The target is CheW, a bacterial chemotaxis protein that couples chemoreceptors to the kinase CheA. Its site is a set of β-strands with neighbouring loops and a short stretch of helix, where aliphatic side chains lie among charged ones.

Target sequence: MAQQHASKKKTAAEELTQVCSVRLGDTLYGIPIRHILEIVGGARTQQVPLAPEFVGGLLHYRGDVLTTVSLRRVLDMPLNLATQDLLVIEHPAGCFGLLVDRVMEVRTVSSADFEPNPSTVSKQRNGLFAGAYKLDGGLMVMLNPGCLEPMRQAMACE

The binder is a nanobody (VHH) with this starting sequence: QVQLVETGGGLVQAGGSLRLSCAASGSTSSINAMGWFRQAPGKEREFVATIFLEFGLKYYADSVKGRFTISRDNGKNMVYLQMHSLKPEDTAIYYCAADSSNLLPPGDDLDYWGQGTQVTVSS

The two are predicted to dock like this:
């Protein structure tokens, strides 16, 4: 060789994302933490009579009143009696609460472990699902939290 | 190596307010989250609050939610704990801690700890 071996680094870069994992029944879901302002364990909501099924009630949050969305009802799952955990989701239309069975952890996932939706899943629930990450114990199904915004959910019911 | 220094502790009457500060220095680019733990005399150290630095996700222990607010200033590598409506039960040494904890709440095995600052709430 007339010159040194040029060390060429691979240009492919792994993309890392911090995700809050939550459980709903036996399924693990993920929401990127860039959308989440606060986690509230054991949230207590004020029920709203005659509200649409997806509404989990109202939450008093640091001087404001937030509409909450029940992820179980969005996914057509039965409600349970256990106290739910809540994520305060930031959205251009205003903050709302997302009720889940339990918040688990914040973890970093790699694009190398990402699996896109099958085409039939991509259309489900107005684009709620954003693919999945492979984890040691199974899949974490990613959610598009904008699809959970209360006005967006009200339109989907019509 | 990261060094954490707490300030702002002191004596306050019940119902009062206090603001703690934690300054991080050293190799801080690898820190994902910073938070507060506290230890009262004769008790185990307990989680208080954490904030994830990139996007500001916050999580609080049940005993302090609604009364305490954690915040950050990433430009200064600072994290703050604003405490309101203080109770005698809040009396403890408050420790700043940092690392990439996965758990919610985080365990007490974080990589970096401050020396602690005393908060005393008199009745």
């Amino acid at each position: 060789m007339a010159q040194q071996h040029a060390s060429k680094k691979k240009t492919a870069a792994e993309e890392l994302t911090q995700v809050c994992s939550v459980r709903l029944g036996d399924t693990l879901y993920g929401i990127p933490i860039r959308h989440i302002l606060e986690i509230v364990g054991g949230a207590r909501t004020q029920q709203v009579p005659l509200a649409p099924e997806f509404v989990g009630g109202l939450l008093h949050y640091r001087g404001d009143v937030l509409t909450t969305v029940s992820l179980r009802r969005v996914l057509d799952m039965p409600l349970n009696l256990a106290t739910q955990d809540l994520l305060v989701i930031e959205h251009p239309a205003g903050c709302f609460g997302l009720l889940v069975d339990r918040v688990m952890e914040v973890r970093t996932v790699s694009s190398a472990d990402f699996e896109p939706n099958p085409s039939t899943v991509s259309k489900q629930r107005n684009g709620l699902f954003a693919g999945a990450y492979k984890l040691d114990g199974g899949l974490m199904v990613m959610l598009n939290p904008g699809c959970l915004e209360p006005m967006r959910q009200a339109m989907a019911c019509e | 190596q990261v060094q954490l220094v707490e300030t702002g502790g002191g004596l306050v009457q019940a119902g009062g307010s206090l603001r703690l500060s934690c300054a991080a220095s050293g190799s801080t680019s690898s820190i994902n989250a910073m938070g507060w733990f506290r230890q009262a005399p004769g008790k185990e150290r307990e989680f208080v609050a954490t904030i994830f630095l990139e996007f500001g996700l916050k999580y609080y222990a049940d005993s302090v939610k609604g009364r305490f607010t954690i915040s950050r200033d990433n430009g200064k590598n600072m994290v703050y704990l604003q405490m309101h409506s203080l109770k005698p039960e809040d009396t403890a040494i408050y420790y700043c801690a940092a690392d990439s904890s996965n758990l919610l709440p985080p365990g007490d095995d974080l990589d970096y700890w401050g020396q602690g600052t005393q908060v005393t709430v008199s009745s």

Numbering runs sequentially along each chain and follows no antibody scheme. All structures and effects on binding here are computed from a model of the interface, and none is measured.

At the start, the binder's CDR2 lies against the target's Ile33 to Ile39 segment. CDR3 meets target Glu105 and Val106, and framework residues reach target Glu38, Gly41 and Arg62.

L57Y in the binder's CDR2 is expected to lower affinity for CheW sharply. Leu57 sits against target Ile33, Ile36, Glu38 and Ile39, whereas the tyrosine variant cannot be placed reliably. A large ring with a polar tip may not fit among these side chains. The starting sequence remains the working design.

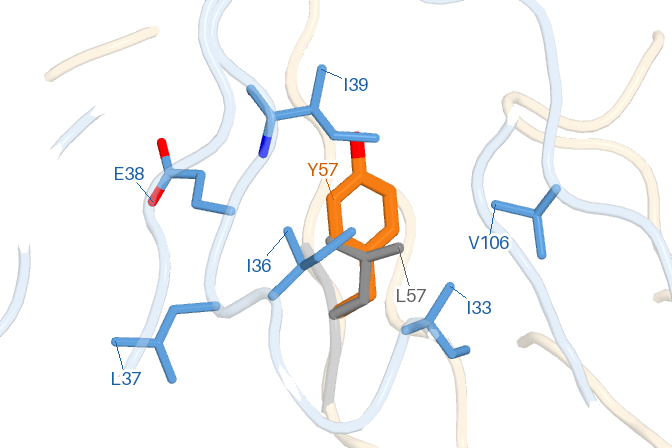
L57Y laid onto the earlier pose, with the old side chain gray, the new one orange, and target Ile33, Ile36, Leu37, Glu38, Ile39 and Val106 blue. Throughout, dashed lines are the polar contacts of just the one model drawn; some don't hold up in repeat predictions, and the text doesn't count them.

If F52L is introduced into CDR2, binding is predicted to improve. Phe52 touches target Ile33 and Val106, while leucine keeps only Val106, and the binder shifts. Binder Phe55 trades target Arg34 for Gln18 and Val106, binder Tyr59 gains target Gly41, and binder Leu57 leaves target Ile33 and Glu38. The smaller hydrophobic side chain may let the whole loop settle better. F52L enters the working design.

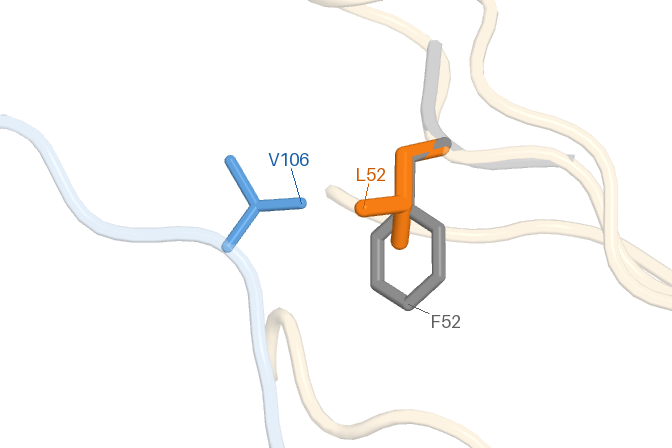
F52L beside target Val106, with the old binder laid onto the new pose.

From what the model says, Y59F in CDR2 likely diminishes binding greatly. Tyr59 rests on target Ile39 and Gly41, but phenylalanine finds no lasting contact. The pose moves, and the salt bridge from binder Asp62 to target Arg44 disappears. Only a hydroxyl is removed, which suggests that it helps seat the ring, although no hydrogen bond from it is evident. Tyr59 stays.

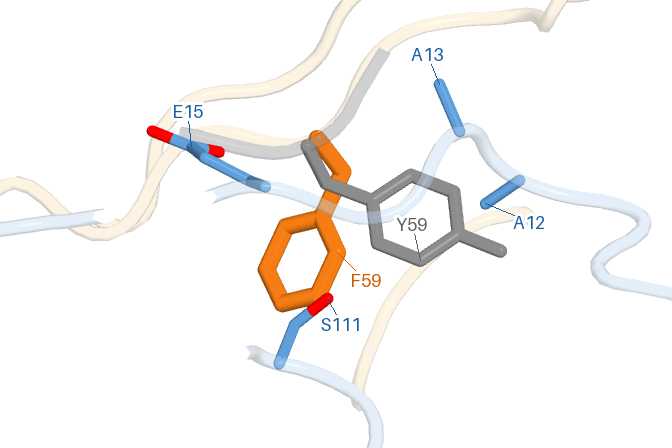
Y59F with target Ala12, Ala13, Glu15 and Ser111, the old binder laid onto the new pose.

With F55E in place in CDR2, predicted binding rises. Glutamate keeps the ring's contacts with target Ile33 and Val106 and gives up Gln18. No new salt bridge appears. Plausibly its methylene groups provide enough packing while its carboxylate suits a partly exposed position. The working design now carries F52L+F55E.

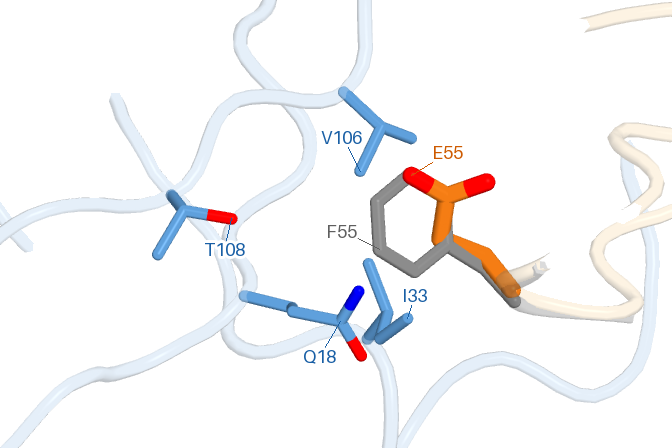
F55E with target Gln18, Ile33, Val106 and Thr108.

L103I in CDR3 is expected to leave affinity intact. Both isomers only graze target Met104 and Glu105, so moving the branch point probably has little packing to disturb. The mutation is not kept.

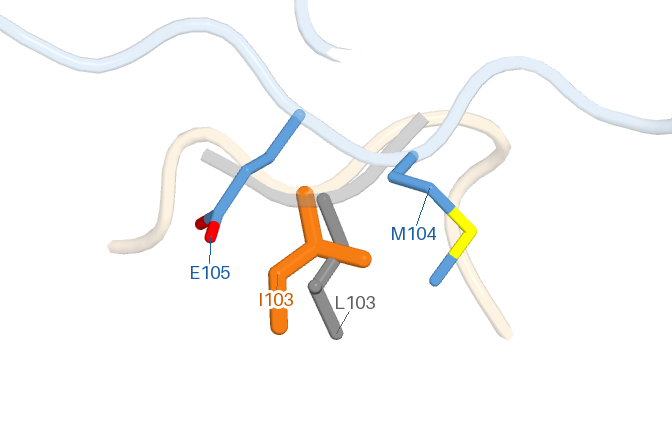
L103I next to target Met104 and Glu105.

If L57R is introduced, modelled binding becomes far weaker. Leucine lies against target Ile36 and Ile39. With arginine the binder docks differently, and the new side chain forms a salt bridge with target Asp85 while pressing against the like-charged target Arg102. The isoleucine patch presumably cannot accommodate a long, charged side chain, and a salt bridge in another pose need not make up for leaving it. Leu57 is retained.

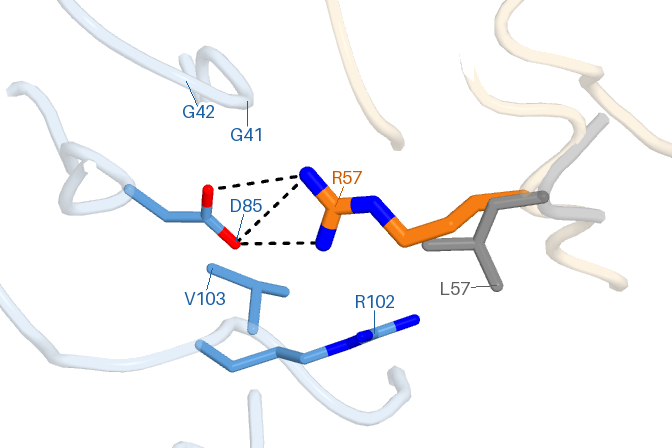
L57R with target Gly41, Gly42, Asp85, Arg102 and Val103, the old binder laid onto the new pose.

According to the model, L103F likely has little effect on binding. The ring makes fuller contact with target Glu105 than leucine does and no longer brushes Met104. Laying an aromatic group on a charged surface residue probably offers little hydrophobic gain. The working design is unchanged.

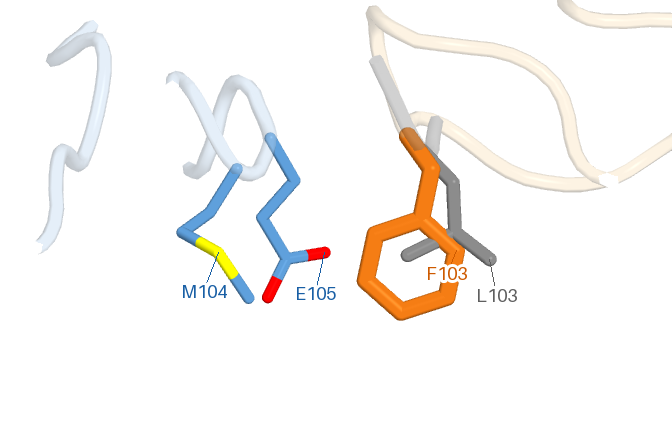
L103F next to target Met104 and Glu105.

With A33N in CDR1, computed binding rises. Neither alanine nor asparagine holds a stable contact with CheW, but binder Leu57 now also reaches target Cys20. The effect may be indirect, through the way CDR1 supports the neighbouring loops, though the contacts do not show how. The working design becomes A33N+F52L+F55E.

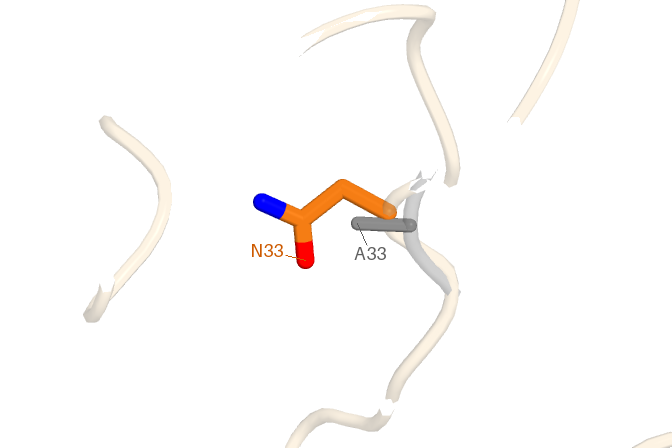
A33N, with no target residue close enough to be drawn.

K58H in CDR2 is expected to lower affinity. Either residue forms a main-chain hydrogen bond with the backbone of target Ile39, but in the variant binder Leu57 loses target Cys20. A residue that binds through its backbone can still matter through its side chain, here perhaps by positioning its neighbour. Lys58 stays.

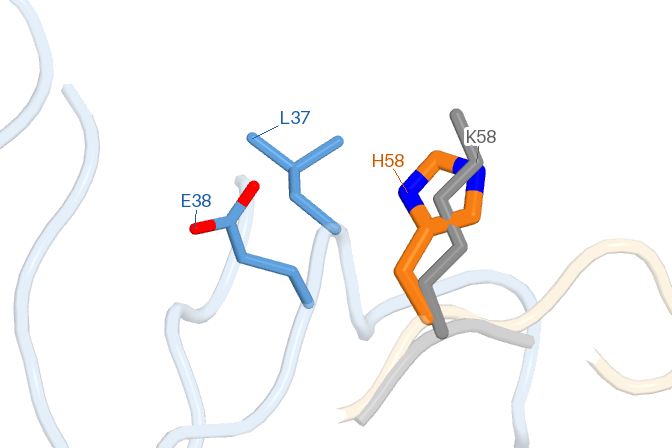
K58H beside target Leu37 and Glu38.

If Y59G is introduced, binding is predicted to weaken. Tyr59 by now covers target Ile39, Gly41 and Val103, whereas glycine hardly reaches Ile39. In CDR3, binder Leu104 moves from target Val103 to Ile39, and binder Leu103 gains target Met104. Binder Leu57 also loses target Cys20. The rearrangement apparently fails to replace the missing ring, and the variant is set aside.

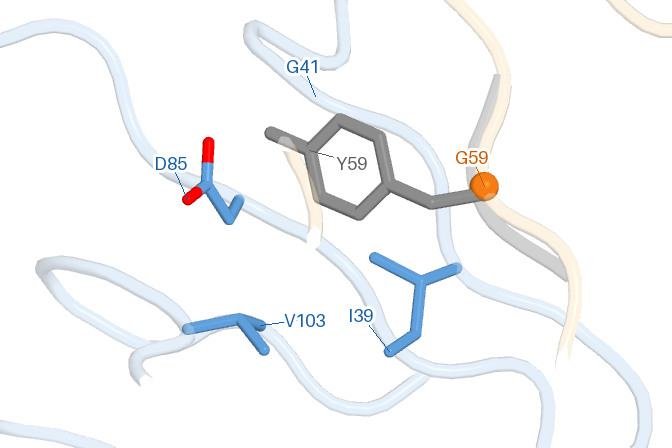
Y59G with target Ile39, Gly41, Asp85 and Val103.

The model suggests that N102D in CDR3 leaves binding about the same. Aspartate preserves the backbone pairing and packing with target Val106 but loses asparagine's additional hydrogen bond to that residue's main chain. This is consistent with removal of the amide donor, and implies that the extra bond contributes little. Asn102 is kept.

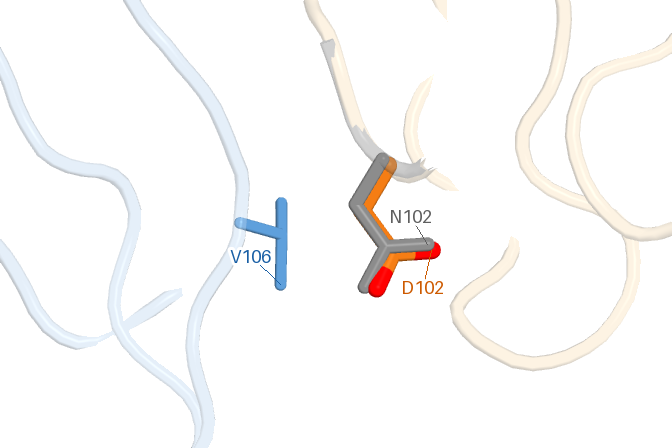
N102D beside target Val106.

With L110Q in CDR3, predicted binding stays level. Neither side chain engages CheW consistently, which probably explains why a change from hydrophobic to polar goes unfelt. The mutation is not carried forward.

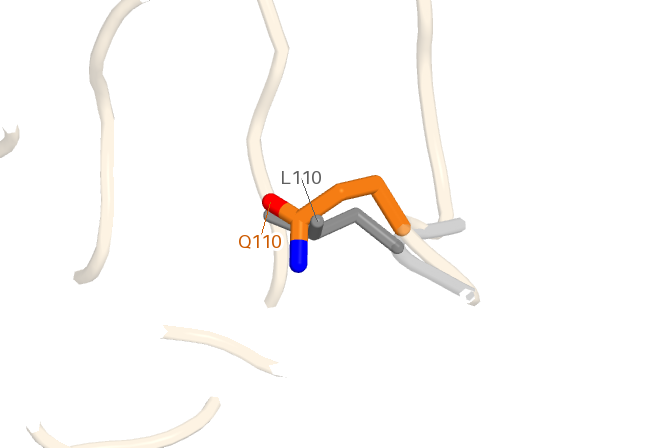
L110Q, with no target residue near enough to be drawn.

L103I, now in the design containing A33N, is again expected to leave affinity intact. Here Leu103 lies against target Glu105, and isoleucine makes only glancing contact with Met104 and Glu105. That packing seems to be worth little. The working design keeps leucine.

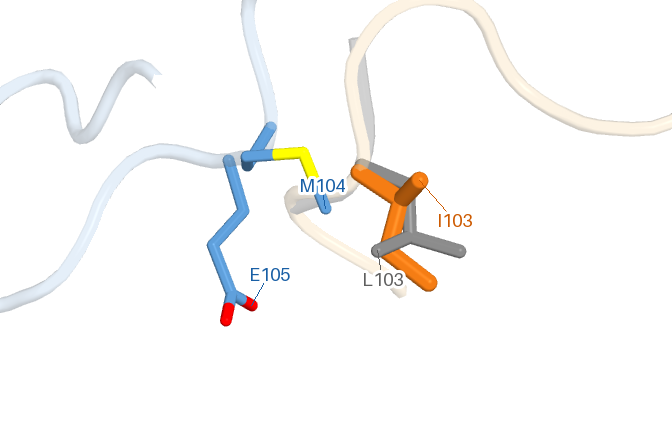
L103I with target Met104 and Glu105.

If L57P is introduced, binding is predicted to weaken severely. Leucine occupies the patch formed by target Cys20, Ile36 and Ile39, while proline touches target Ile33 and Val106 instead. Binder Glu55 loses target Ile33, and a new hydrogen bond from binder Tyr59 to target Asp85 does not compensate. Proline is probably too short to fill the patch and may also distort the backbone. Leu57 remains.

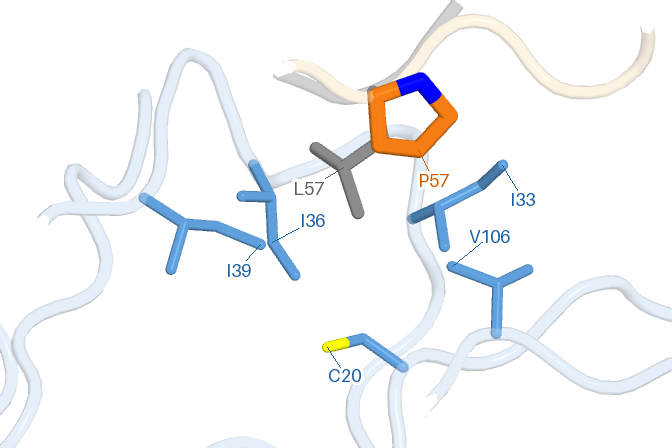
L57P with target Cys20, Ile33, Ile36, Ile39 and Val106.

Going by the model, L103N likely makes little difference to binding. Leucine's contact with target Glu105 gives way to a light touch on Met104 and Glu105. Aliphatic, aromatic and polar side chains all fare alike here, as one would expect at the rim of an interface. The variant is not adopted.

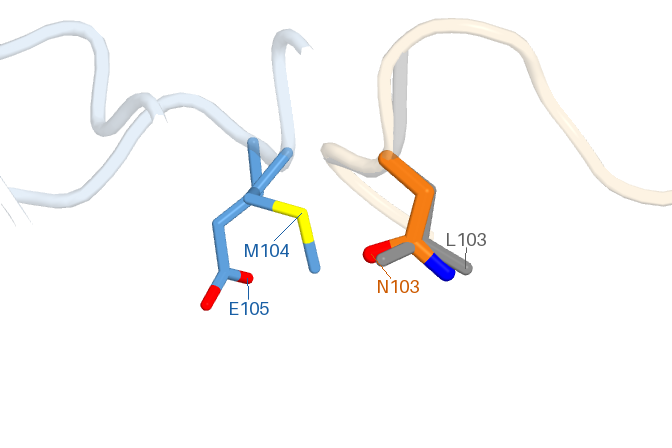
L103N next to target Met104 and Glu105.

The best design overall is A33N+F52L+F55E, which has a confidently modelled interface and is predicted to bind far better than the starting nanobody.

Final sequence: QVQLVETGGGLVQAGGSLRLSCAASGSTSSINNMGWFRQAPGKEREFVATILLEEGLKYYADSVKGRFTISRDNGKNMVYLQMHSLKPEDTAIYYCAADSSNLLPPGDDLDYWGQGTQVTVSS

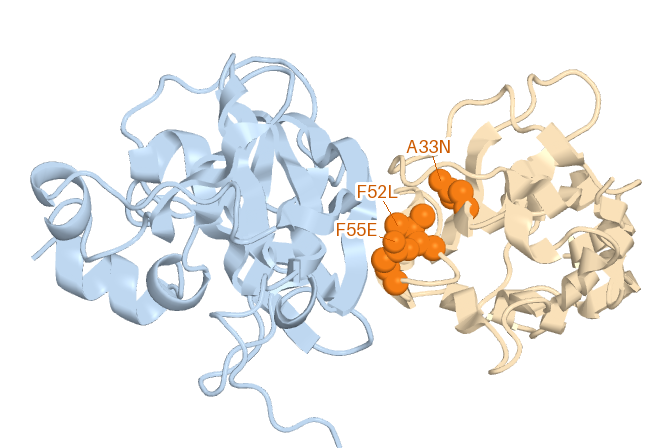
The whole final complex, with the target pale blue, the binder pale orange, and the side chains that differ from the start as orange spheres.

Against this face of CheW, the predictions favor a binder that combines backbone pairing with closely fitted packing. Binder Lys58, Tyr60 and Asp62 pair with the target main chain at Ile39 and Gly41, while binder Asn102 and Leu104 pair with target Val106 and Met104. The framework adds a salt bridge from Asp62 to target Arg44, packing of Lys65 against target Val40 and Leu59, and hydrogen bonds from Phe68 and Thr69 to target Arg62, though no variant tests these directly.

The clearest side-chain preferences lie in CDR2. Position 57 favors leucine against target Cys20, Ile36 and Ile39, and position 59 favors tyrosine, hydroxyl included, over target Ile39, Gly41 and Val103. Near target Val106, leucine at binder position 52 and glutamate at 55 both do better than phenylalanine. In CDR1, asparagine at 33 appears to help indirectly. Binder positions 102, 103 and 110 tolerate the substitutions tried without gaining from them. The predictions disfavor tyrosine, arginine or proline at binder position 57, histidine at 58, and phenylalanine or glycine at 59.